The binder covered a broad surface of a YD repeat-containing protein from Hymenobacteraceae, made up of β-strands, their connecting loops and short helical turns. The target sequence shown may be just one domain of the protein. Nothing was tested at the bench, so all structures and all effects on binding are model predictions.

Target: MKEQITFPAPGESLTRTITFDGDRVTQISDVLQGQRPTTSTVVYGYNVKGEVISTTLVDPQGLPLEAFAFEHDANGLVKKVDWYNKKQNPGSPQLALYATKEYTYTDKKLINVKNWLVTGSPRLLLNDFNFTYDAKGNVTQVHEYRVLGYIDNNPDNYNDIVINVTYTYDDKMNPYKESWYMKYLPTGLFIPGLSQNNIVATTSATTLEGTKKGPGANFNTNMYNFTNTTTYAYTDKGRPNTATYSGGSVRTFTYKCE

Starting design, an 80-residue minibinder with four helices: MRKEEILEILQGLYAYYMQEFGGYDPDIDDFVQELMNALDTDDDIDIEKFLEDFLDNNPHFRDPFHRSFFNRLRERVDEL

Here is the predicted structure of the unmutated complex.
Amino acid sequence: MKEQITFPAPGESLTRTITFDGDRVTQISDVLQGQRPTTSTVVYGYNVKGEVISTTLVDPQGLPLEAFAFEHDANGLVKKVDWYNKKQNPGSPQLALYATKEYTYTDKKLINVKNWLVTGSPRLLLNDFNFTYDAKGNVTQVHEYRVLGYIDNNPDNYNDIVINVTYTYDDKMNPYKESWYMKYLPTGLFIPGLSQNNIVATTSATTLEGTKKGPGANFNTNMYNFTNTTTYAYTDKGRPNTATYSGGSVRTFTYKCE
Amino acid sequence: MRKEEILEILQGLYAYYMQEFGGYDPDIDDFVQELMNALDTDDDIDIEKFLEDFLDNNPHFRDPFHRSFFNRLRERVDEL
Repeated sequence: MKEQITFPAPGESLTRTITFDGDRVTQISDVLQGQRPTTSTVVYGYNVKGEVISTTLVDPQGLPLEAFAFEHDANGLVKKVDWYNKKQNPGSPQLALYATKEYTYTDKKLINVKNWLVTGSPRLLLNDFNFTYDAKGNVTQVHEYRVLGYIDNNPDNYNDIVINVTYTYDDKMNPYKESWYMKYLPTGLFIPGLSQNNIVATTSATTLEGTKKGPGANFNTNMYNFTNTTTYAYTDKGRPNTATYSGGSVRTFTYKCE
Repeated sequence: MRKEEILEILQGLYAYYMQEFGGYDPDIDDFVQELMNALDTDDDIDIEKFLEDFLDNNPHFRDPFHRSFFNRLRERVDEL
């Protein structure tokens, strides 16, 4: 069985095809149409318990470009994610382990993610994310400590930044609550999947710019200082129909049973 | 400066793609830093060539979501 979702935008169209075997997603194929068309496929792997243990991005010939491996806790929540890629050897046909994310929960809510560079020994911290929720179960703040780079894999020689992102919400259910498979895609942290409602404002700011500096570091932090507002139109059932972003982008949502 | 105009474009695209496609994306962050550093050296760099070189070293960026981000960047820069 297959489902298709189209994400129209000015000058392009992204069509996502989700292939099912029973209740399991087996693959997600994305087709971008427009000036520079391209395709990709993410293949889902499962253990005998029916938990997703891998997602693999493949080219049209089935050659892996990137992969994630997932470990689950006793409650079935993801506790560890291993990232395999070609960053250390881009010409290789083989993926290599690059980084590991460790997830921490309180009352089944994700409260912390640490991301570790594991290409050497000892492992080195890349990111430390902390999530704050409101009483409705929406993520209202993500506090991130980020290392922008280690020089010679030296744990004492790096550049870092603190980034705070705050979110506000409408009172309508977001469409991603029904899309359990989205948390296994190679897109990093997915705030709508952790929240209940639709984001109407996002404010991102650095609070401690360049608190530690290594030799030769030159980086720009201004990209992390922005505000976006989002205006929605809704279907009769209160689901987003369109989203209009303050930067001018527009997204249209289409629902299978509407 | 061309750098400041490109940064403003990147902020708008980043906010859109963070909200719609994945929130945090460390590979977009790495790209932005590399581009901003290159612009500090040469404000007139060829964005298309820079992007092609970056993609050759980061093949996982050839998926449709990242490609859409880069296509919009190209389009907005061409309008400058």

Every edit refers to the binder and was made on the running best, initially the starting design.

## Variant 1: Y24S, D27W

Tyr24, in the loop after helix 1, hydrogen-bonded to target Asn127 and lay against Phe129 and Arg146. Asp27, in helix 2, touched target Trp83 and paired with Lys87, close to the like-charged Glu66. The variant ranked about level with the start and was not kept. Ser24 only grazed the target, while Trp27 retained the Trp83 contact. Relief of charge repulsion may have offset the losses.

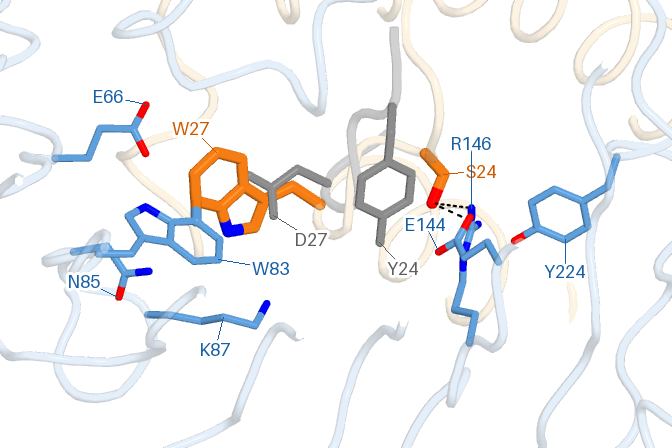
Y24S and D27W near target Trp83, Lys87 and Arg146, with old side chains gray, new ones orange and target residues blue. The close-ups each come from a single predicted structure, whose polar contacts are dashed; the text goes by what most predictions agree on, which may be fewer bonds.

## Variant 2: Q19Y, P64H

Gln19, in helix 1, hydrogen-bonded to target Asn228 and Thr230. Pro64, in helix 4, sat among target Leu14, Asp30, Leu32 and Thr38 to Ser40. The modelled interface neither improved nor deteriorated appreciably, and the start remained the running best. The binder shifted: Tyr19 bonded to target Glu144 and Arg146, while His64 left the proline's site. One set of contacts seems to have replaced another.

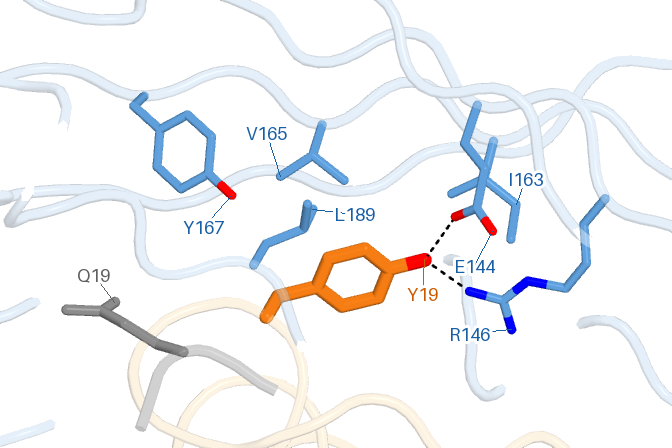
Q19Y near target Glu144, Arg146 and Val165, with the old binder laid onto the new pose.

## Variant 3: E20K, G23A

Glu20, in helix 1, hydrogen-bonded to target Tyr245 and formed a salt bridge with Arg251. Gly23, in the following loop, bonded backbone to backbone with target Leu189. These edits were computed to be unfavorable and were dropped. No reliable binding geometry emerged. Lysine may have been repelled by target Arg251, or alanine may have restricted the loop.

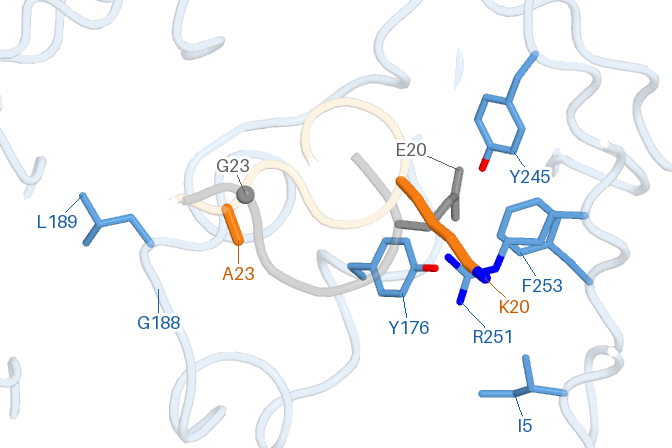
E20K and G23A near target Leu189, Tyr245 and Arg251.

## Variant 4: E20V, G22L, V32D, F65K

Besides Glu20, this variant replaced Gly22, whose backbone bonded to target Leu189; Val32 in helix 2, which touched target Met223; and Phe65 in helix 4, which lay on target Leu14, Arg16 and Asp30. It ranked lower and was discarded. The model could not place the binder confidently. Putting charges against nonpolar side chains was a plausible cost, as was losing the flexible glycine.

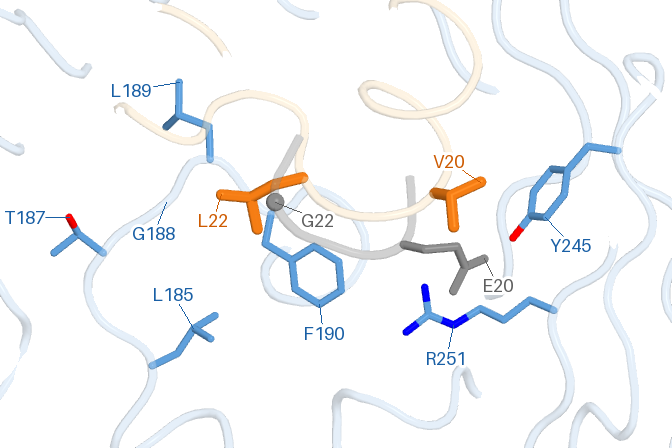
E20V and G22L near target Leu189, Tyr245 and Arg251.

## Variant 5: Y17K, M18I, E48Q, N58Y

Tyr17 and Met18, in helix 1, brushed target Glu12 and Phe226 respectively. Glu48, in helix 3, paired with target Arg36, and loop residue Asn58 grazed target Lys87. The combination was inferior by the score and was set aside. Ile18 and Tyr58 made firmer contact with the same partners, but Lys17 and Gln48 had no lasting ones. The missing salt bridge may have outweighed the added packing.

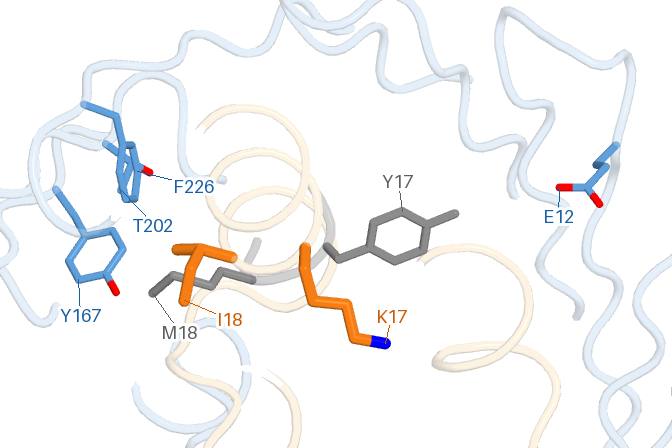
M18I and Y17K near target Phe226 and Glu12.

## Variant 6: Y16W, D29W

Tyr16, in helix 1, rested on target Tyr245 and Ser249. Asp29, in helix 2, formed a salt bridge with target Arg146 and touched Tyr224. Predicted binding was essentially unchanged, so neither edit was kept. Trp16 merely skimmed target Ala9, while Trp29 lay against target Arg146 and Tyr224. An aromatic ring can pack well on arginine, which may have compensated for the lost charge pair.

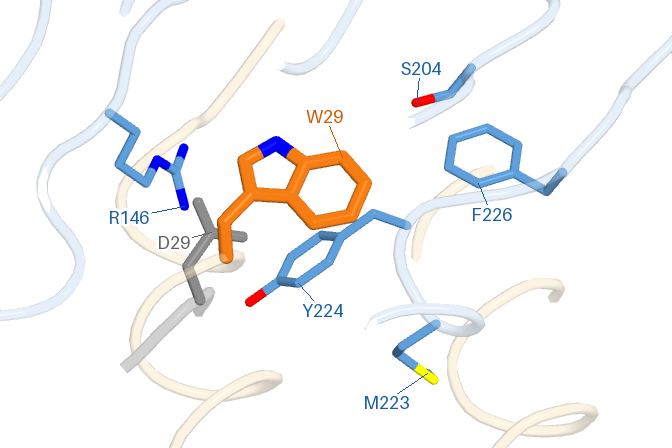
D29W near target Arg146 and Tyr224.

## Variant 7: Q11E, Y14D, F65Y, N71Y

In helix 1, Gln11 hydrogen-bonded to the backbone of target Asn222 and Asn225, and Tyr14 covered target Met223 and Phe226. In helix 4, Phe65 touched target Leu14, and Asn71 bonded to the backbone of target Arg36. The variant ranked far lower and was rejected. Its placement was uncertain. Glutamate cannot ordinarily donate hydrogen bonds to backbone carbonyls, and aspartate suits a hydrophobic patch poorly, so either could have contributed.

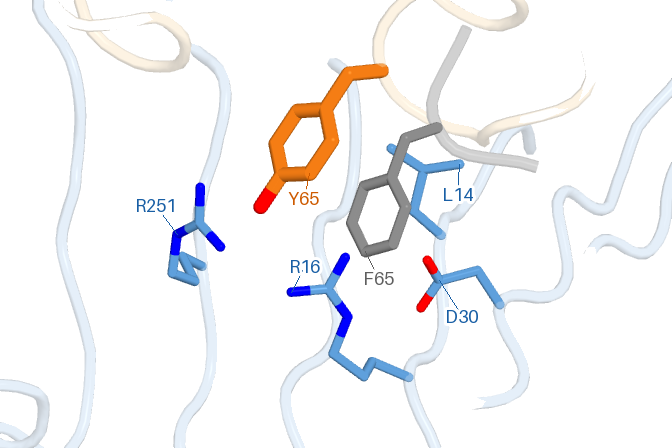
F65Y near target Leu14, Arg16 and Asp30.

## Variant 8: Q11D, Q33E, N58K, P64L

Gln11 bonded to the target backbone, as did Gln33 in helix 2, at target Asn220. Asn58 lay near target Lys87, and Pro64 nestled against target Leu32 and Thr38. The edits were predicted to diminish binding sharply and were not retained. Again no dependable arrangement was found. Acids had replaced hydrogen-bond donors, and leucine may have been an awkward fit at 64, but no single cause was isolated.

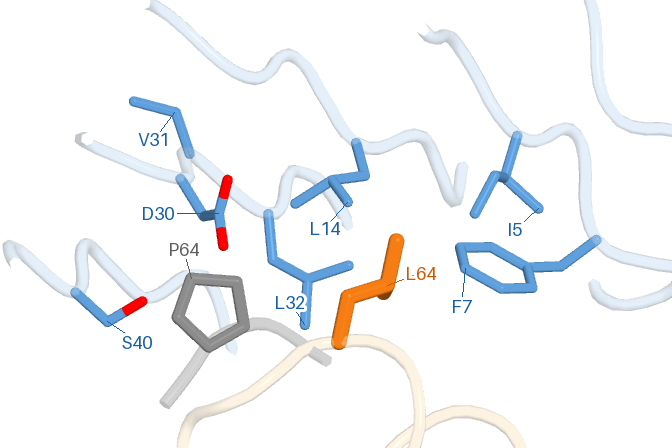
P64L near target Leu14, Asp30, Leu32 and Ser40.

## Variant 9: D27E, D30K

Both edits fell in helix 2, where Asp27 paired with target Lys87 and Asp30 hardly reached it. The result was computed to be roughly neutral, leaving the start in place. Glu27 preserved the salt bridge and bonded to target Tyr98, while Lys30 found no stable partner. A conservative swap beside a peripheral one probably altered little that mattered.

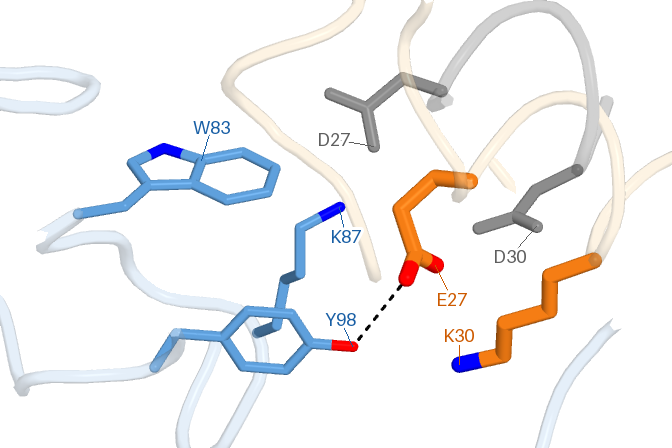
D27E and D30K near target Trp83, Lys87 and Tyr98.

## Variant 10: Q11K, F21Y, R62F, P64A

Gln11 bonded to the backbone of target Asn222 and Asn225, and Pro64 touched target Leu32 and its neighbors. Phe21, ending helix 1, and Arg62, in the loop before helix 4, used their backbones to bond to target Thr187 and Thr38 respectively. The modelled interface improved, and this variant became the running best.

Lys11 kept the backbone bonds, consistent with a need for a donor there, while Tyr21 only brushed target Phe190. Phe62 settled on target Asp59, Pro60 and Leu65, adding nonpolar packing. Ala64 bonded through its backbone to target Ser40, possibly using the amide hydrogen that proline lacks. Any of these changes could have contributed.

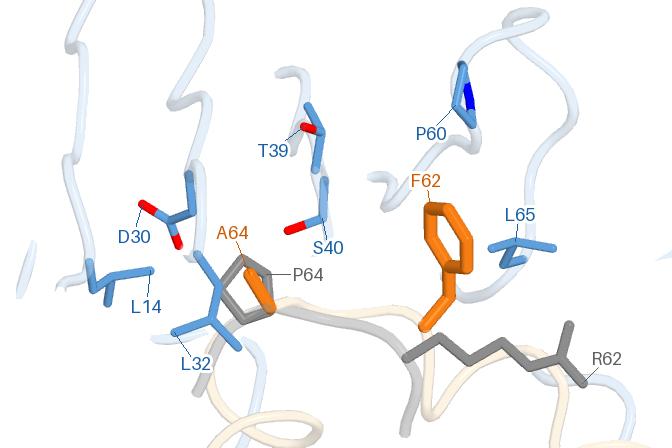
P64A and R62F near target Leu32, Ser40, Pro60 and Leu65.

## Variant 11: Y21S, M36Q

Tyr21 made only glancing contact with target Phe190, and Met36, in helix 2, touched target Met223. The pair proved far superior by the score and joined the earlier edits in the running best. Ser21 remained marginal, while Gln36 reached both target Phe219 and Met223. Binder Lys11 gained a hydrogen bond to target Asn222, and binder Glu20 traded its salt bridge for a bond to target Ser249. Helix 1 may have seated better, though these modest changes do not fully explain so large a gain.

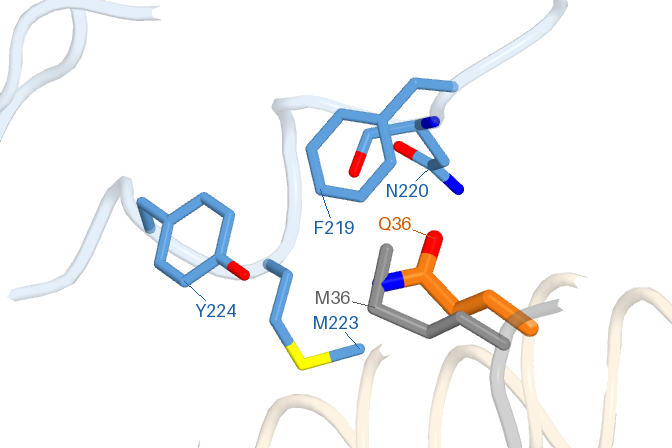
M36Q near target Phe219 and Met223.

## Variant 12: Y14N, Y24T, D56E, A64I

Tyr14 covered target Met223, Tyr224 and Phe226, and Tyr24 lay on target Phe129 and Leu189. Asp56, in helix 3, grazed target Pro90, and Ala64 bonded to target Ser40. The modelled interface deteriorated badly, so the edits were dropped. The binder moved, and Asn14 kept only target Met223. Thr24 bonded to target Glu144 and Arg146, Glu56 had no steady partner, and Ile64 packed more widely but lost the backbone bond. Removing the ring at 14 was a likely cost, whereas losing the ring at 24 had been tolerated in variant 1.

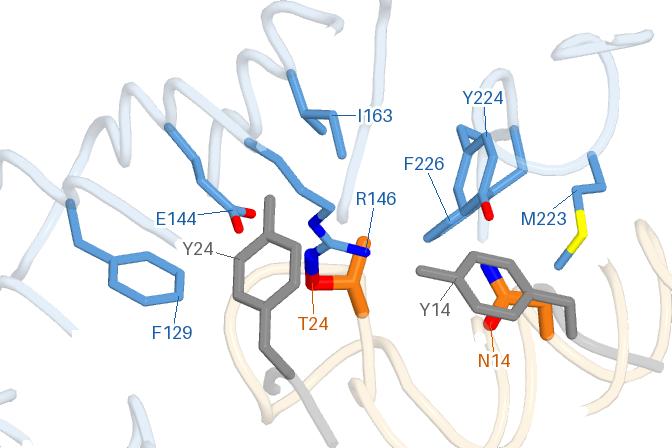
Y24T and Y14N near target Glu144, Arg146, Met223 and Phe226.

## Variant 13: L10F, D29K, E48M, F65M

Leu10, in helix 1, touched target Met223. Asp29 and Glu48 paired with target Arg146 and Arg36 respectively, and Phe65 lay on target Ile5, Phe7 and Leu14. This set was computed to be strongly unfavorable and was discarded. In a shifted pose, Phe10 still touched target Met223 and Lys29 paired with target Glu144. Met48 lost contact, and Met65 barely reached the hydrophobic patch. Weaker anchoring of helices 3 and 4 may have contributed.

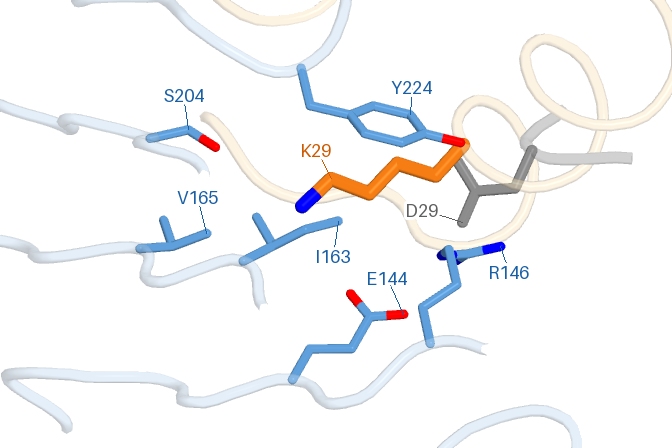
D29K near target Glu144, Arg146 and Tyr224.

## Variant 14: M18Y, D63S

Met18 rested on target Phe226, and Asp63, just before helix 4, touched target Leu57. The ranking hardly moved, and the running best stood. Ser63 kept its contact, while Tyr18 extended to target Val165 and Thr202 and hydrogen-bonded to Tyr167. Losses elsewhere, including the bond from binder Lys11 to target Asn225, may have cancelled the gain.

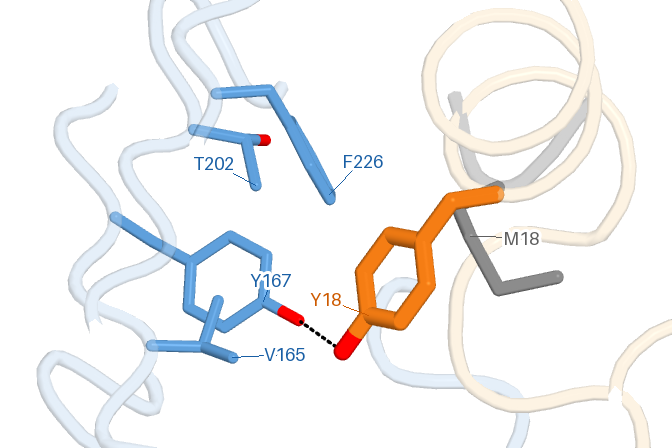
M18Y near target Val165, Tyr167, Thr202 and Phe226.

## Variant 15: P26E, D29P

In helix 2, Pro26 touched target Thr187 and Asp29 paired with target Arg146. A large drop in binding was predicted, and neither edit was kept. Glu26 formed a salt bridge with target Lys101, and Pro29 touched target Arg146 and Tyr224, but binder Leu10 and Lys11 lost contacts around target Asn222 and Met223. Since tryptophan at 29 had been tolerated, moving the proline deeper into the helix seems a likelier cause than lost charge alone.

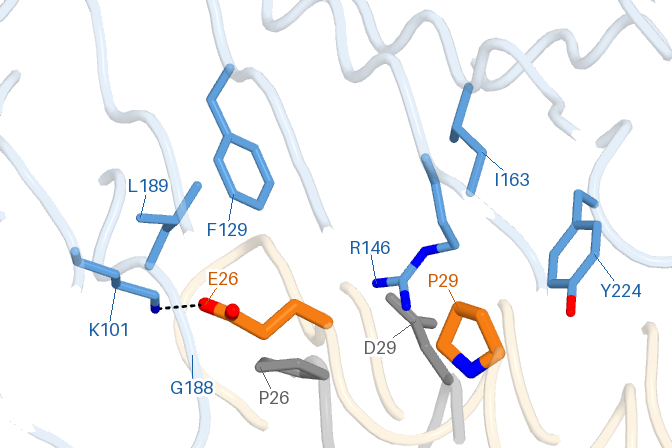
P26E and D29P near target Lys101, Phe129, Arg146 and Tyr224.

## Variant 16: Q33E, D40N, N57A, R76E

Gln33 touched target Leu148. Asp40, in helix 2, grazed target Asn218, and Asn57, in helix 3, skimmed target Lys86, Lys87 and Pro90. Arg76, in helix 4, had no steady partner. The variant ranked lower and was set aside. Contacts at the edited positions were unchanged and do not explain the result, although helix 1 rearranged some of its own.

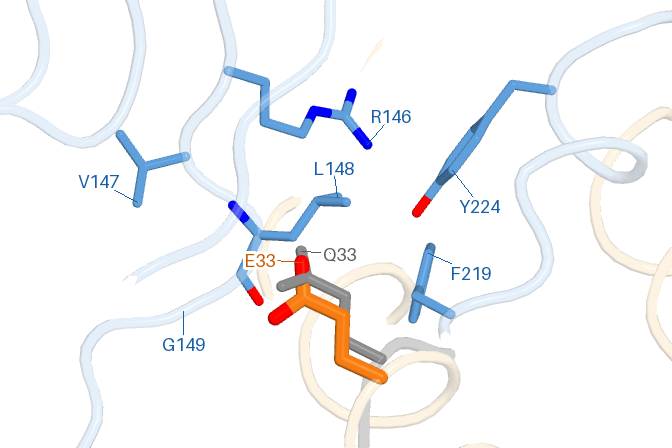
Q33E near target Arg146, Leu148 and Phe219.

## What the target wants

The best design overall was variant 11, which carried Q11K, F21S, M36Q, R62F and P64A. It ranked far higher than the start, with a confidently predicted interface.

Final design: MRKEEILEILKGLYAYYMQESGGYDPDIDDFVQELQNALDTDDDIDIEKFLEDFLDNNPHFFDAFHRSFFNRLRERVDEL

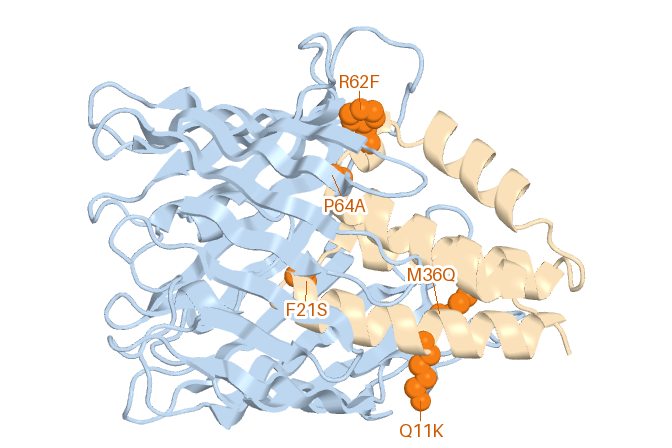
The whole final complex, with the target pale blue, the binder pale orange and side chains that differ from the start as orange spheres.

Because edits came in groups, preferences at single positions remain inferences. In binder helix 1, the predictions favored a hydrogen-bond donor at 11, such as lysine, facing target Asn222 and Asn225, and an aromatic ring at 14 over target Met223 and Phe226. They also favored keeping Glu20 near target Tyr245 and the glycines at 22 and 23. Serine at 21 together with glutamine at 36, beside target Phe219 and Met223, gave the largest predicted gain.

Further along the binder, the predictions favored an acid at 48 for target Arg36, phenylalanine at 62 against target Pro60 and Leu65, alanine at 64 near target Ser40, and phenylalanine at 65 on target Ile5, Phe7 and Leu14. Binder positions 16, 19, 27 and 63 tolerated substitution, but without clear benefit.

The predictions disfavored combinations containing acids at binder positions 11 or 33, small polar residues at 14, lysine or proline at 29, leucine or isoleucine at 64, or any tested replacement of Phe65.